A phenylalanine sits in a loop of a lipocalin-like domain-containing protein from Psychroflexus, close to the edge of a β-sheet. That protein is our target, and this aromatic ring is the landmark of the site where a 67-residue minibinder is modelled to dock.

Target sequence: MSCGSSKLIKETEKSFNGEWILKEVTYPDSSGFFDVTLFQTASAACFESSLWKFVANNNRGTVNIYNTDCVTQAHNLVWSVEESSSTSYAYNVILKMGKDEKASKMKEGSRLQIKKISESLMIWDLNVQFQSQPMIVRLNFERN

Starting binder: MKLLKVDIQEIDGKKYYVFHFEANNTRIKQYIPKDINDVEAIMEAFKDGPKELREEVKKELKKVIKQ

Folding the sequences together gives this model.
């Protein structure tokens, strides 16, 4: 029986467990000066230095934005890992964010490609079609 | 993709044209220094975009340049 992919998904989810700092949002292969709104919540600049907590047992978590140039805010997370259809990425994270604890009351979810996840580093890529060209918004996490 | 507006913002004493876009669940701001006031030179940043978007960008940029 083919149970290996479910195991690998769960192992990947376990790797999220704990606390991460979103150290930097970058725009690889894009020239110019940009800022984007992430998760229908706040600008990428505001999310830099945010504290993310993931609990793999129930696929929940929180993010806290402490950036002094932005409104201090906290959000609940609902998340999961899925296989990616891309040849360049093995897995995606599906993420919902909101003030409510119920997933149905949260804003429309985001699908981000997991570029890297290790004991100390995690990198997510969000693909945005911009001017008929792909733009990658890269979220660079470090374990706290 | 939709252009929401074009305005001028000052960041650390420098002025920029700011192009506000919306793409699905994402809002994107693109900043172009106000050192350049030539419409066609600024439009080079949008040359690979769809024709309808480029026309709308040019139209709104002209309004802002005239102030």
């Amino acid at each position: 029986m083919s149970c290996g992919s479910s195991k690998l998904i769960k192992e990947t989810e376990k790797s999220f467990n704990g606390e991460w700092i979103l150290k930097e949002v970058t725009y690889p292969d894009s020239s110019g000066f940009f800022d984007v709104t992430l998760f229908q919540t706040a600008s990428a600049a505001c999310f830099e230095s945010s504290l993310w907590k993931f609990v793999a047992n129930n696929n929940r978590g929180t993010v806290n934005i402490y950036n002094t140039d932005c409104v201090t805010q906290a959000h609940n997370l609902v998340w999961s890992v899925e296989e990616s259809s891309s040849t360049s990425y093995a897995y995606n994270v599906i993420l919902k964010m909101g003030k409510d604890e119920k997933a149905s009351k949260m804003k429309e979810g985001s699908r981000l490609q997991i570029k890297k996840i290790s004991e100390s580093l995690m990198i997510w890529d969000l693909n945005v079609q911009f001017q008929s060209q792909p733009m990658i918004v890269r979220l660079n996490f470090e374990r706290n | 993709m939709k252009l929401l507006k074009v305005d001028i913002q000052e960041i650390d004493g420098k002025k920029y044209y700011v192009f506000h876009f919306e793409a699905n669940n994402t809002r994107i701001k693109q900043y172009i220094p106000k050192d350049i006031n030539d419409v066609e030179a600024i439009m080079e940043a949008f040359k690979d975009g769809p024709k309808e978007l480029r026309e709308e960008v040019k139209k709104e940029l002209k309004k802002v340049i005239k102030q």

The phenylalanine is target F130, and its loop continues through Q131 and S132. Nearby runs the target segment from F33 to T37, which pairs backbone to backbone with the binder's third strand. All structures and outcomes here, including every effect on binding, come from computed models of the complex and not from experiments.

Each design is made from the baseline, the best binder so far, and compared with it. Substitutions carry forward only when a design becomes the new baseline.

The first design combines K29Y and P50E. Binder K29, in the third strand, shares a backbone hydrogen bond with target D35, while P50, in a loop, rests against target Q131 and S132. The pair is predicted to be harmless, with no gain either. Y29 keeps the backbone bond and lays its ring against D35, and E50 only grazes S132. Contact gained in one place may offset contact lost in the other.

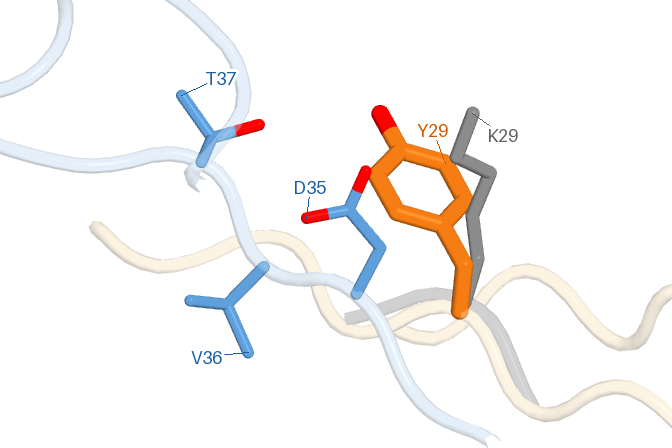
K29Y beside target D35, V36 and T37, with the old side chain in gray, the new one in orange and target residues in blue. In every panel, a dashed line is a polar contact in that particular model; the text counts only contacts that most of the models share.

Next come Q30D and G49M. Binder Q30, also in the third strand, lies against target F34 and F130 and hydrogen-bonds to Q131, which the binder's loop residue G49 just brushes. By the score, this design is level with the baseline. D30 still meets both rings but lacks the hydrogen bond. M49 reaches Q131 as binder P50 loses hold of that loop, which looks like another even trade.

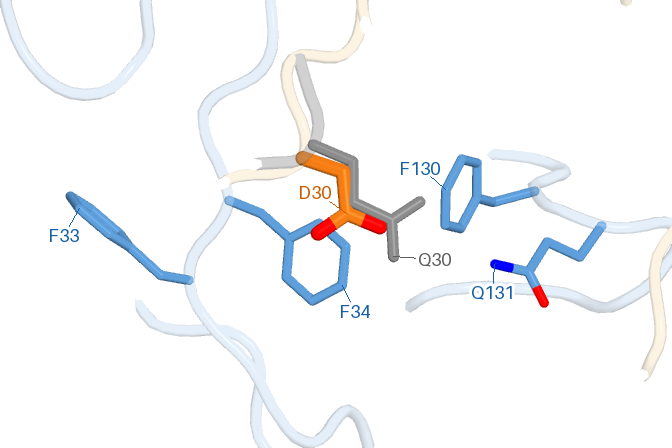
Q30D with target F33, F34, F130 and Q131.

F21L and Y31V replace two aromatic residues. Binder F21, in the second strand, leans on target F130. Y31, in the third, makes a backbone bond with target F33 and contacts both F33 and F34. The result is far inferior by the score. No reliable docking arrangement emerges, so there are no new contacts to read. Lost aromatic surface is a possible cause, but neither substitution can be singled out.

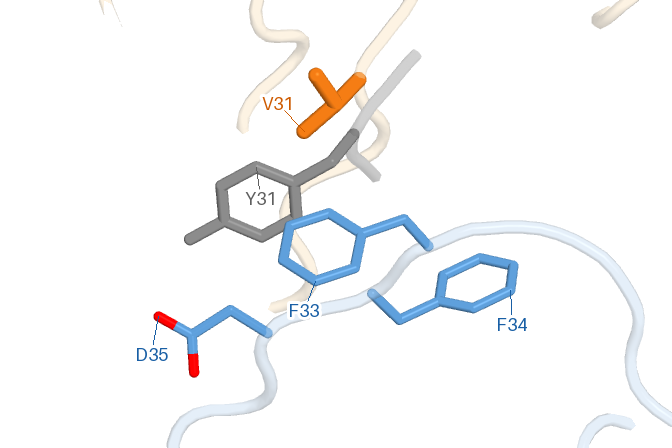
Y31V with target F33, F34 and D35.

Another design pairs Y31V, at that same contact with target F33 and F34, with R27I. Binder R27 joins the strand pairing through a backbone bond to target T37. This combination is predicted to be very harmful, and again the model cannot place the binder with confidence. Suspicion falls on the valine common to both designs, although it has not been tried alone.

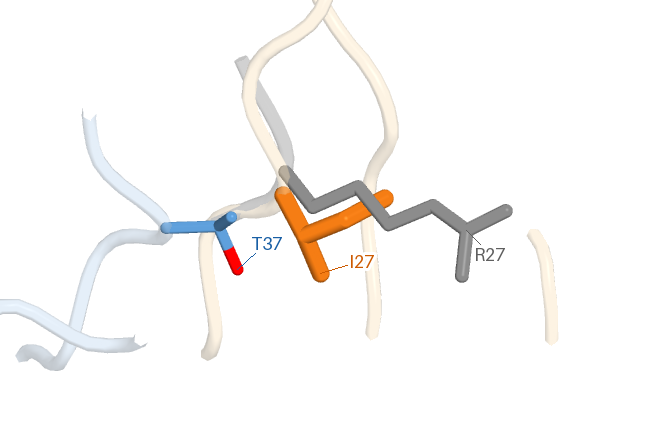
R27I beside target T37.

I28L and L53K alter two aliphatic side chains. Binder I28 points from the third strand toward target V36, F130 and M135, and L53, in the second helix, touches target Q131. The design is inferior by the score. L28 keeps all three partners and adds F34, but K53 finds no lasting contact, and binder P50 comes away from Q131 and S132. A charge in place of leucine may loosen this corner, though the changed shape at position 28 could also contribute.

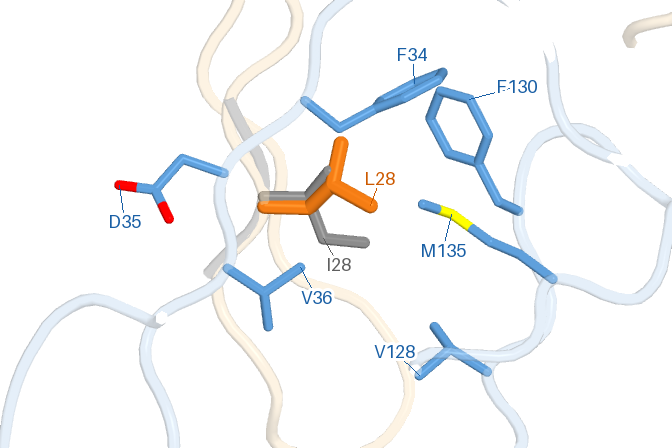
I28L among target F34, V36, V128, F130 and M135.

F21I and Q30W change two neighbours of target F130: the ring of binder F21, and Q30, which also touches target F34 and bonds to Q131. Together they are predicted to be harmless. I21 still reaches F130, and W30 covers F34, F130 and Q131 without the hydrogen bond. Binder N24 and N25 gain bonds to the backbone of target R111 and F39, while I28 and P50 lose contacts. Position 21 apparently need not be aromatic, at least with tryptophan at 30.

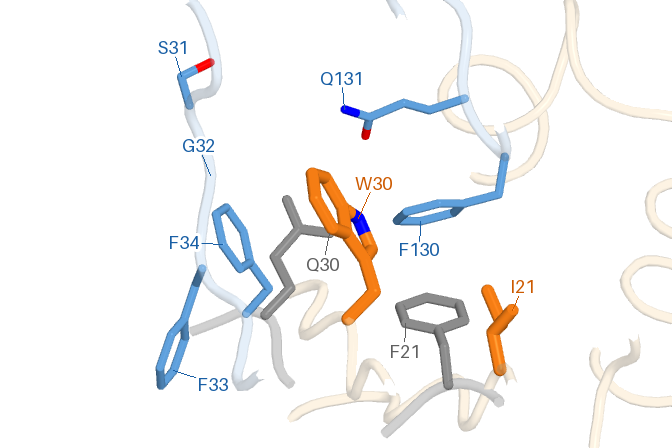
Q30W and F21I with target F33, F34, F130 and Q131.

Y31S, on its own, removes the binder ring that lies against target F33 and F34. The score is essentially unchanged. S31 keeps the backbone bond to F33, and binder P33 moves onto that target ring as I11 leaves it. So the tyrosine ring is dispensable here, and lost bulk alone seems a poor explanation for the valine designs.

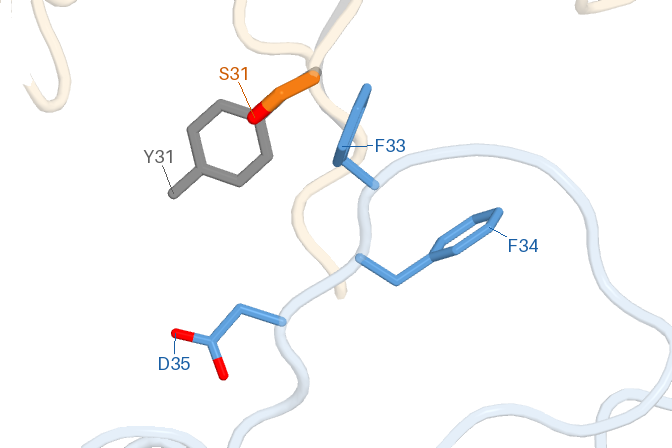
Y31S with target F33, F34 and D35.

R27Y and G49S change the binder residue paired with target T37 and the glycine at the fringe of target Q131. The predicted effect is neutral. Y27 preserves the backbone bond and adds side-chain contact with T37, while S49 settles against Q131. Extra contact at these spots seems to be worth little.

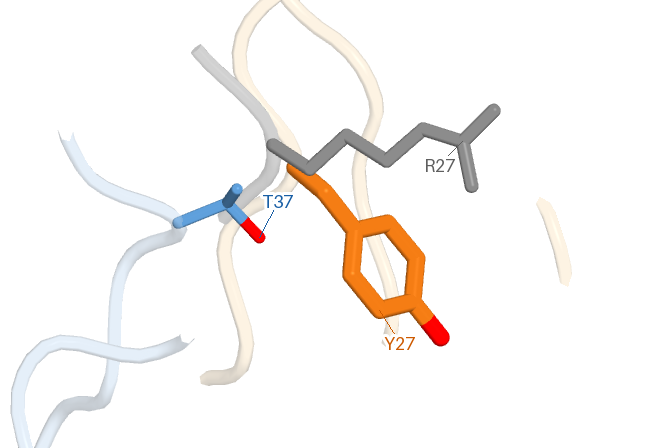
R27Y beside target T37.

K29R swaps one positive residue for another at a position where the binder's lysine holds target D35 only through the backbone. This substitution is predicted to be helpful, and the design becomes the baseline. R29 retains the backbone bond, forms a salt bridge with D35 and hydrogen-bonds to target T37. Arginine's broad guanidinium group offers several hydrogen-bond donors, which probably lets it engage both neighbours along the target strand.

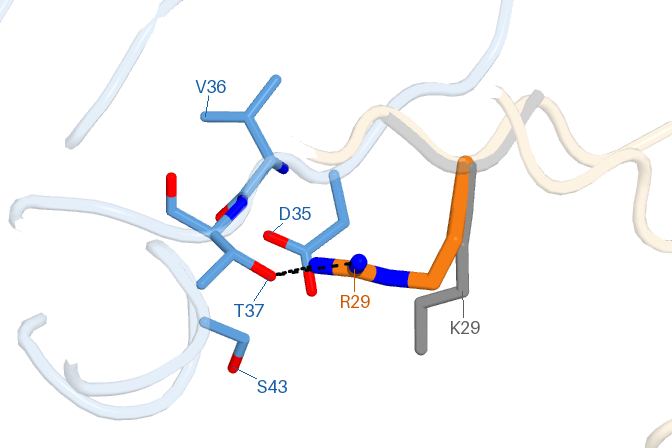
K29R with target D35, V36, T37 and S43.

With R29 in place, Y31A trims the tyrosine that meets target F33 and F34 down to a methyl group. The design is far inferior by the score and yields no trustworthy model of the complex. Tyrosine and serine share a hydroxyl that alanine and valine lack, so polarity may matter here. The contacts do not establish that, however, and serine was tried on the earlier baseline.

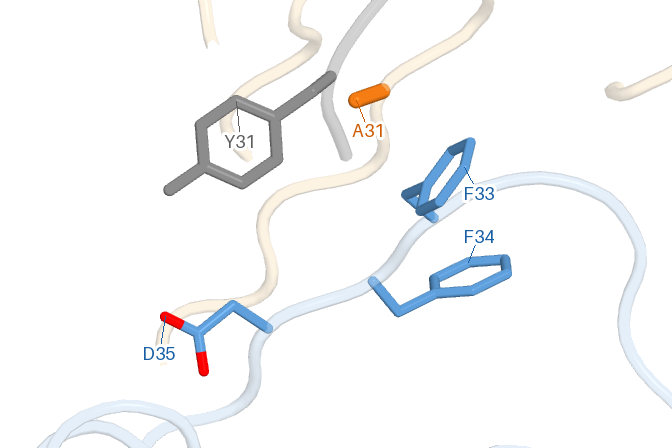
Y31A with target F33, F34 and D35.

N25G removes a binder loop side chain that hydrogen-bonds to target E108. It is predicted to be harmless. G25 makes only glancing contact with target Q40, and binder T26 picks up target V128. The lost bond may be worth little because water can satisfy such polar groups, or the new contact may compensate.

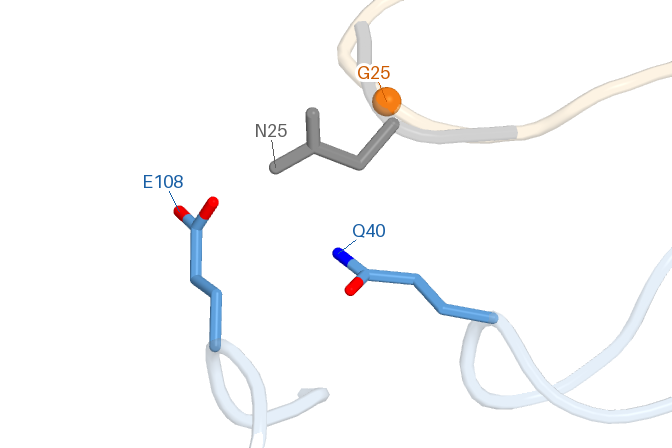
N25G near target Q40 and E108.

Q30D returns, now with R54Y. In this baseline, binder Q30 rests on target F34, and R54, in the second helix, has no consistent contact with the target. The design is superior by the score, so both substitutions join R29 in the new baseline. The binder shifts: D30 meets F130 and hydrogen-bonds to Q131, while Y54 still has no steady partner. Binder N24 and N25 gain bonds to the backbone of target R111 and F39, and M1 moves from Q131 to V128. The N25 bond to E108 and the I28 contact with V36 disappear. The new seating may explain the gain, but neither substitution can take sole credit, and Q30D brought no gain alongside G49M.

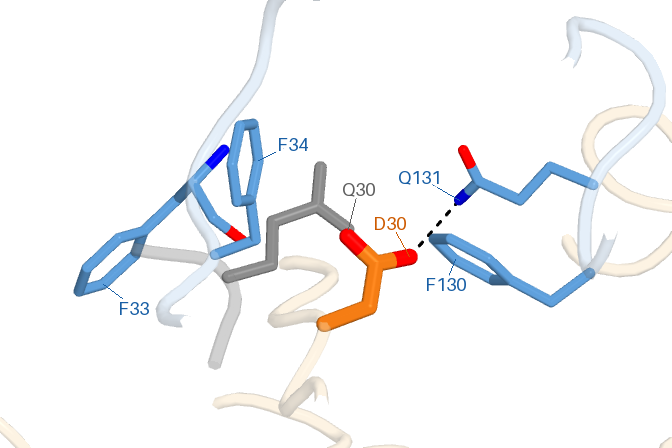
Q30D with target F33, F34, F130 and Q131.

D48G acts on a binder loop residue that now touches target S132 and bonds to it through the backbone. The score hardly moves. G48 only skims target Q129, Q131 and S132, and binder A45 loses its bonds to S132 too. These particular links to the serine appear to be expendable.

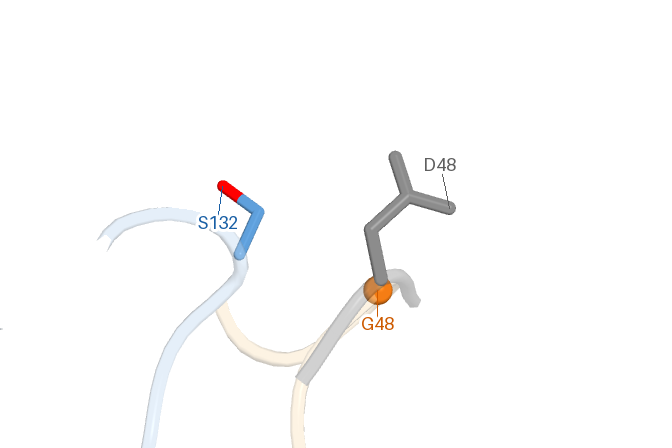
D48G beside target S132.

R27I is now tried alone, at the binder position whose backbone pairs with target T37. It is predicted to be harmless. I27 maintains the pairing, and binder E22 gains a hydrogen bond to target Q40. Arginine, tyrosine and isoleucine all make the same backbone bond, so the side chain seems secondary. This also points toward Y31V as the trouble in their earlier combination, although the baseline has since changed.

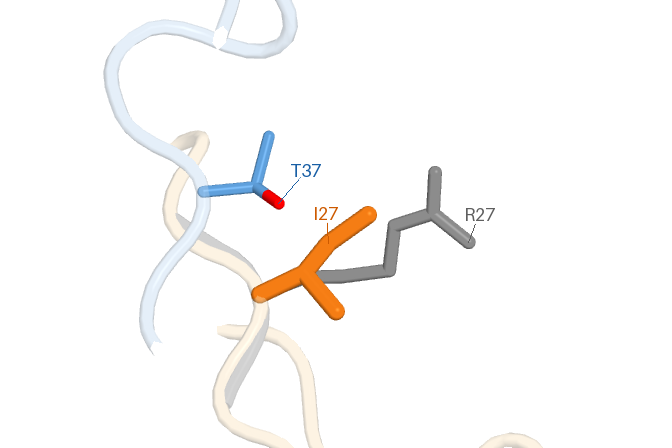
R27I next to target T37.

R29K restores the original lysine where the binder's arginine lies against target D35 and forms a salt bridge with it. The design ties with the baseline by the score. K29 keeps only the backbone bond. Arginine's earlier advantage thus seems to depend on context, and the shifted binder may rely less on that salt bridge.

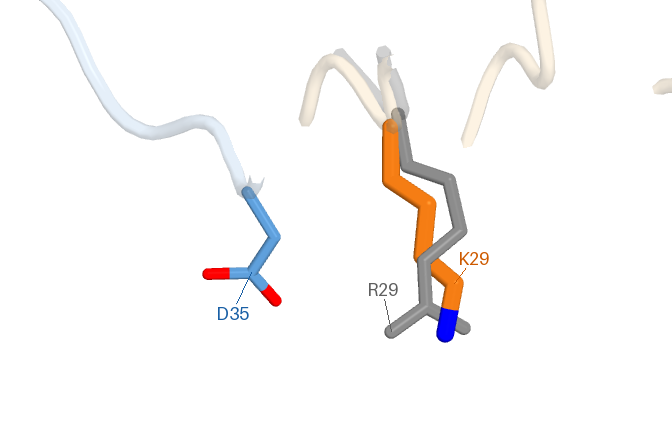
R29K beside target D35.

F21Y and D30Q both border target F130. Binder F21 contacts the ring, as does D30, which also bonds to target Q131. The pair is predicted to be very harmful. Y21 and Q30 still touch F130, and Q30 regains F34, but the Q131 bond is gone. So are the links from binder M1, N24 and N25 to target V128, R111 and F39, which arrived with the shift. Restoring glutamine may undo that seating, or the tyrosine hydroxyl may fit poorly among nonpolar neighbours.

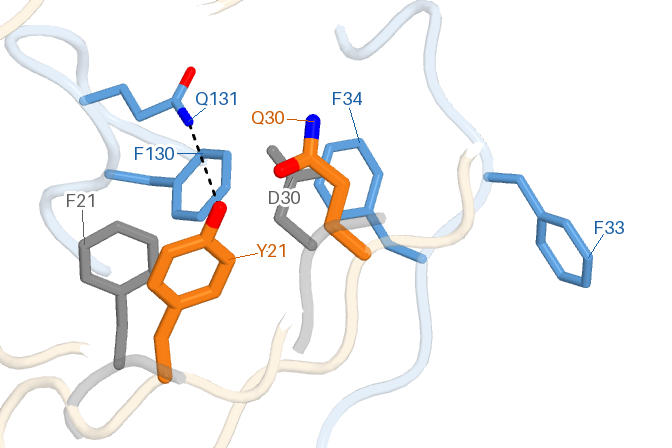
D30Q and F21Y with target F33, F34, F130 and Q131.

A45L enlarges a residue in the binder's first helix whose backbone hydrogen-bonds to target S132. The predicted effect is negligible. L45 makes the same bonds and adds no contact, so its larger side chain presumably has little to do at the interface.

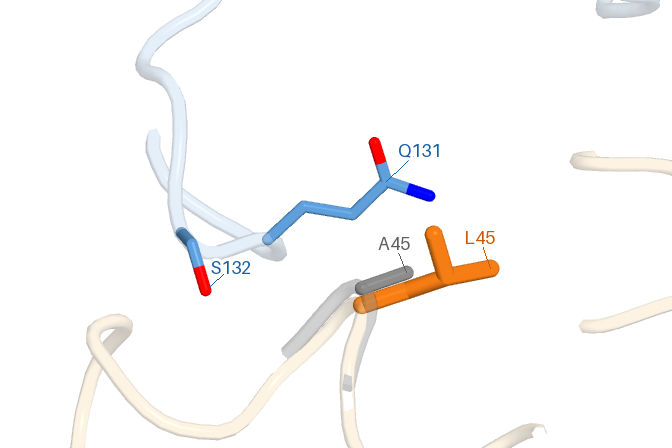
A45L near target Q131 and S132.

M1I and F46E change two more nonpolar residues. Binder M1, at the start of the chain, touches target V128 and F130, and F46, in the first helix, lies against F130 and Q131. The design is inferior by the score. I1 keeps F130 but loses V128. E46 stays on Q131 and gains a hydrogen bond to it, yet leaves F130, while binder A45 and D48 lose links to S132. A polar bond probably cannot replace the lost nonpolar cover, though the two substitutions are not separated.

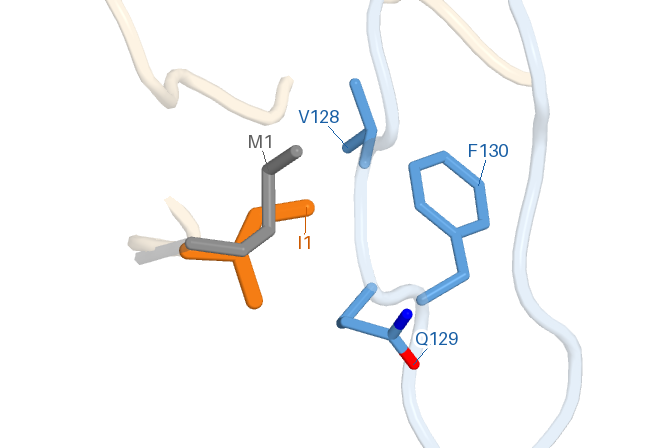
M1I with target V128, Q129 and F130.

R29L and G49A replace the binder arginine that forms a salt bridge with target D35 and the glycine that brushes target Q129, Q131 and S132. The combination is predicted to be very harmful. L29 retains only the backbone bond, and A49 remains at the margin of the target loop. Binder D48 loses its bond to S132 and P50 leaves F130, while I28 and K47 gain contacts with M135 and S132. The missing salt bridge is unlikely to be the whole story, since lysine does without it. Leucine may be a poor neighbour for the acidic D35, or alanine may distort the binder loop in this seating.

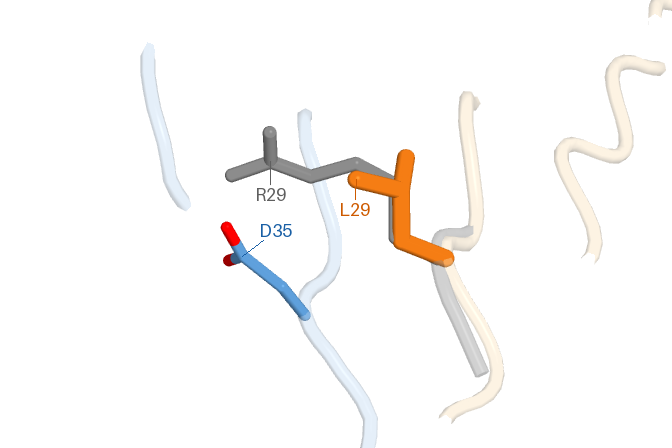
R29L beside target D35.

The best design overall carries K29R, Q30D and R54Y. It is far superior to the starting binder by the score, and its interface is predicted with confidence.

Final binder: MKLLKVDIQEIDGKKYYVFHFEANNTRIRDYIPKDINDVEAIMEAFKDGPKELYEEVKKELKKVIKQ

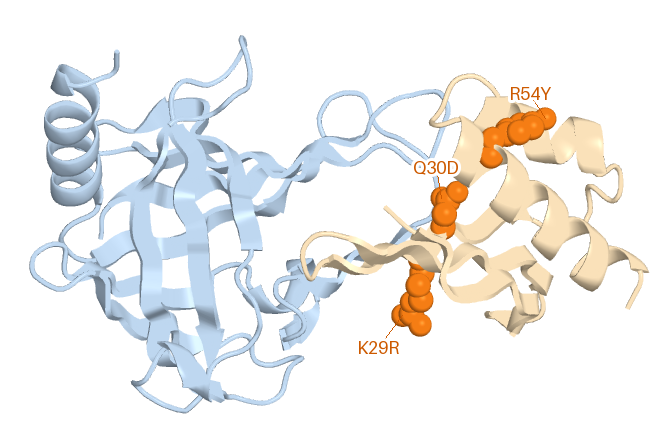
The whole final complex, with the target in pale blue, the binder in pale orange and the side chains that differ from the start as orange spheres.

For this target, the predictions favor a binder strand whose positions 27, 29 and 31 pair with the backbone of target T37, D35 and F33. Position 27 accepts varied side chains. Position 29 does well with arginine opposite D35, and lysine serves equally in the shifted arrangement. Tyrosine is the safest choice at 31, where serine is tolerated on the starting binder but every design with alanine or valine loses a reliable fit.

The predictions also favor nonpolar side chains around target F130, supplied by binder M1, F21, I28, F46, P50 and L53. Beside them, aspartate at 30 bonds to target Q131 and is favored in company with R29 and Y54. The side chains at 25, 45 and 48 look freer to vary.

Designs that put a charge at 46 or 53 fare worse, as do those with tyrosine at 21 or leucine at 29. Each of these comes with a second substitution, so the blame is uncertain, but the models give reason to avoid them and to keep the pairing strand and the nonpolar cover over F130 intact.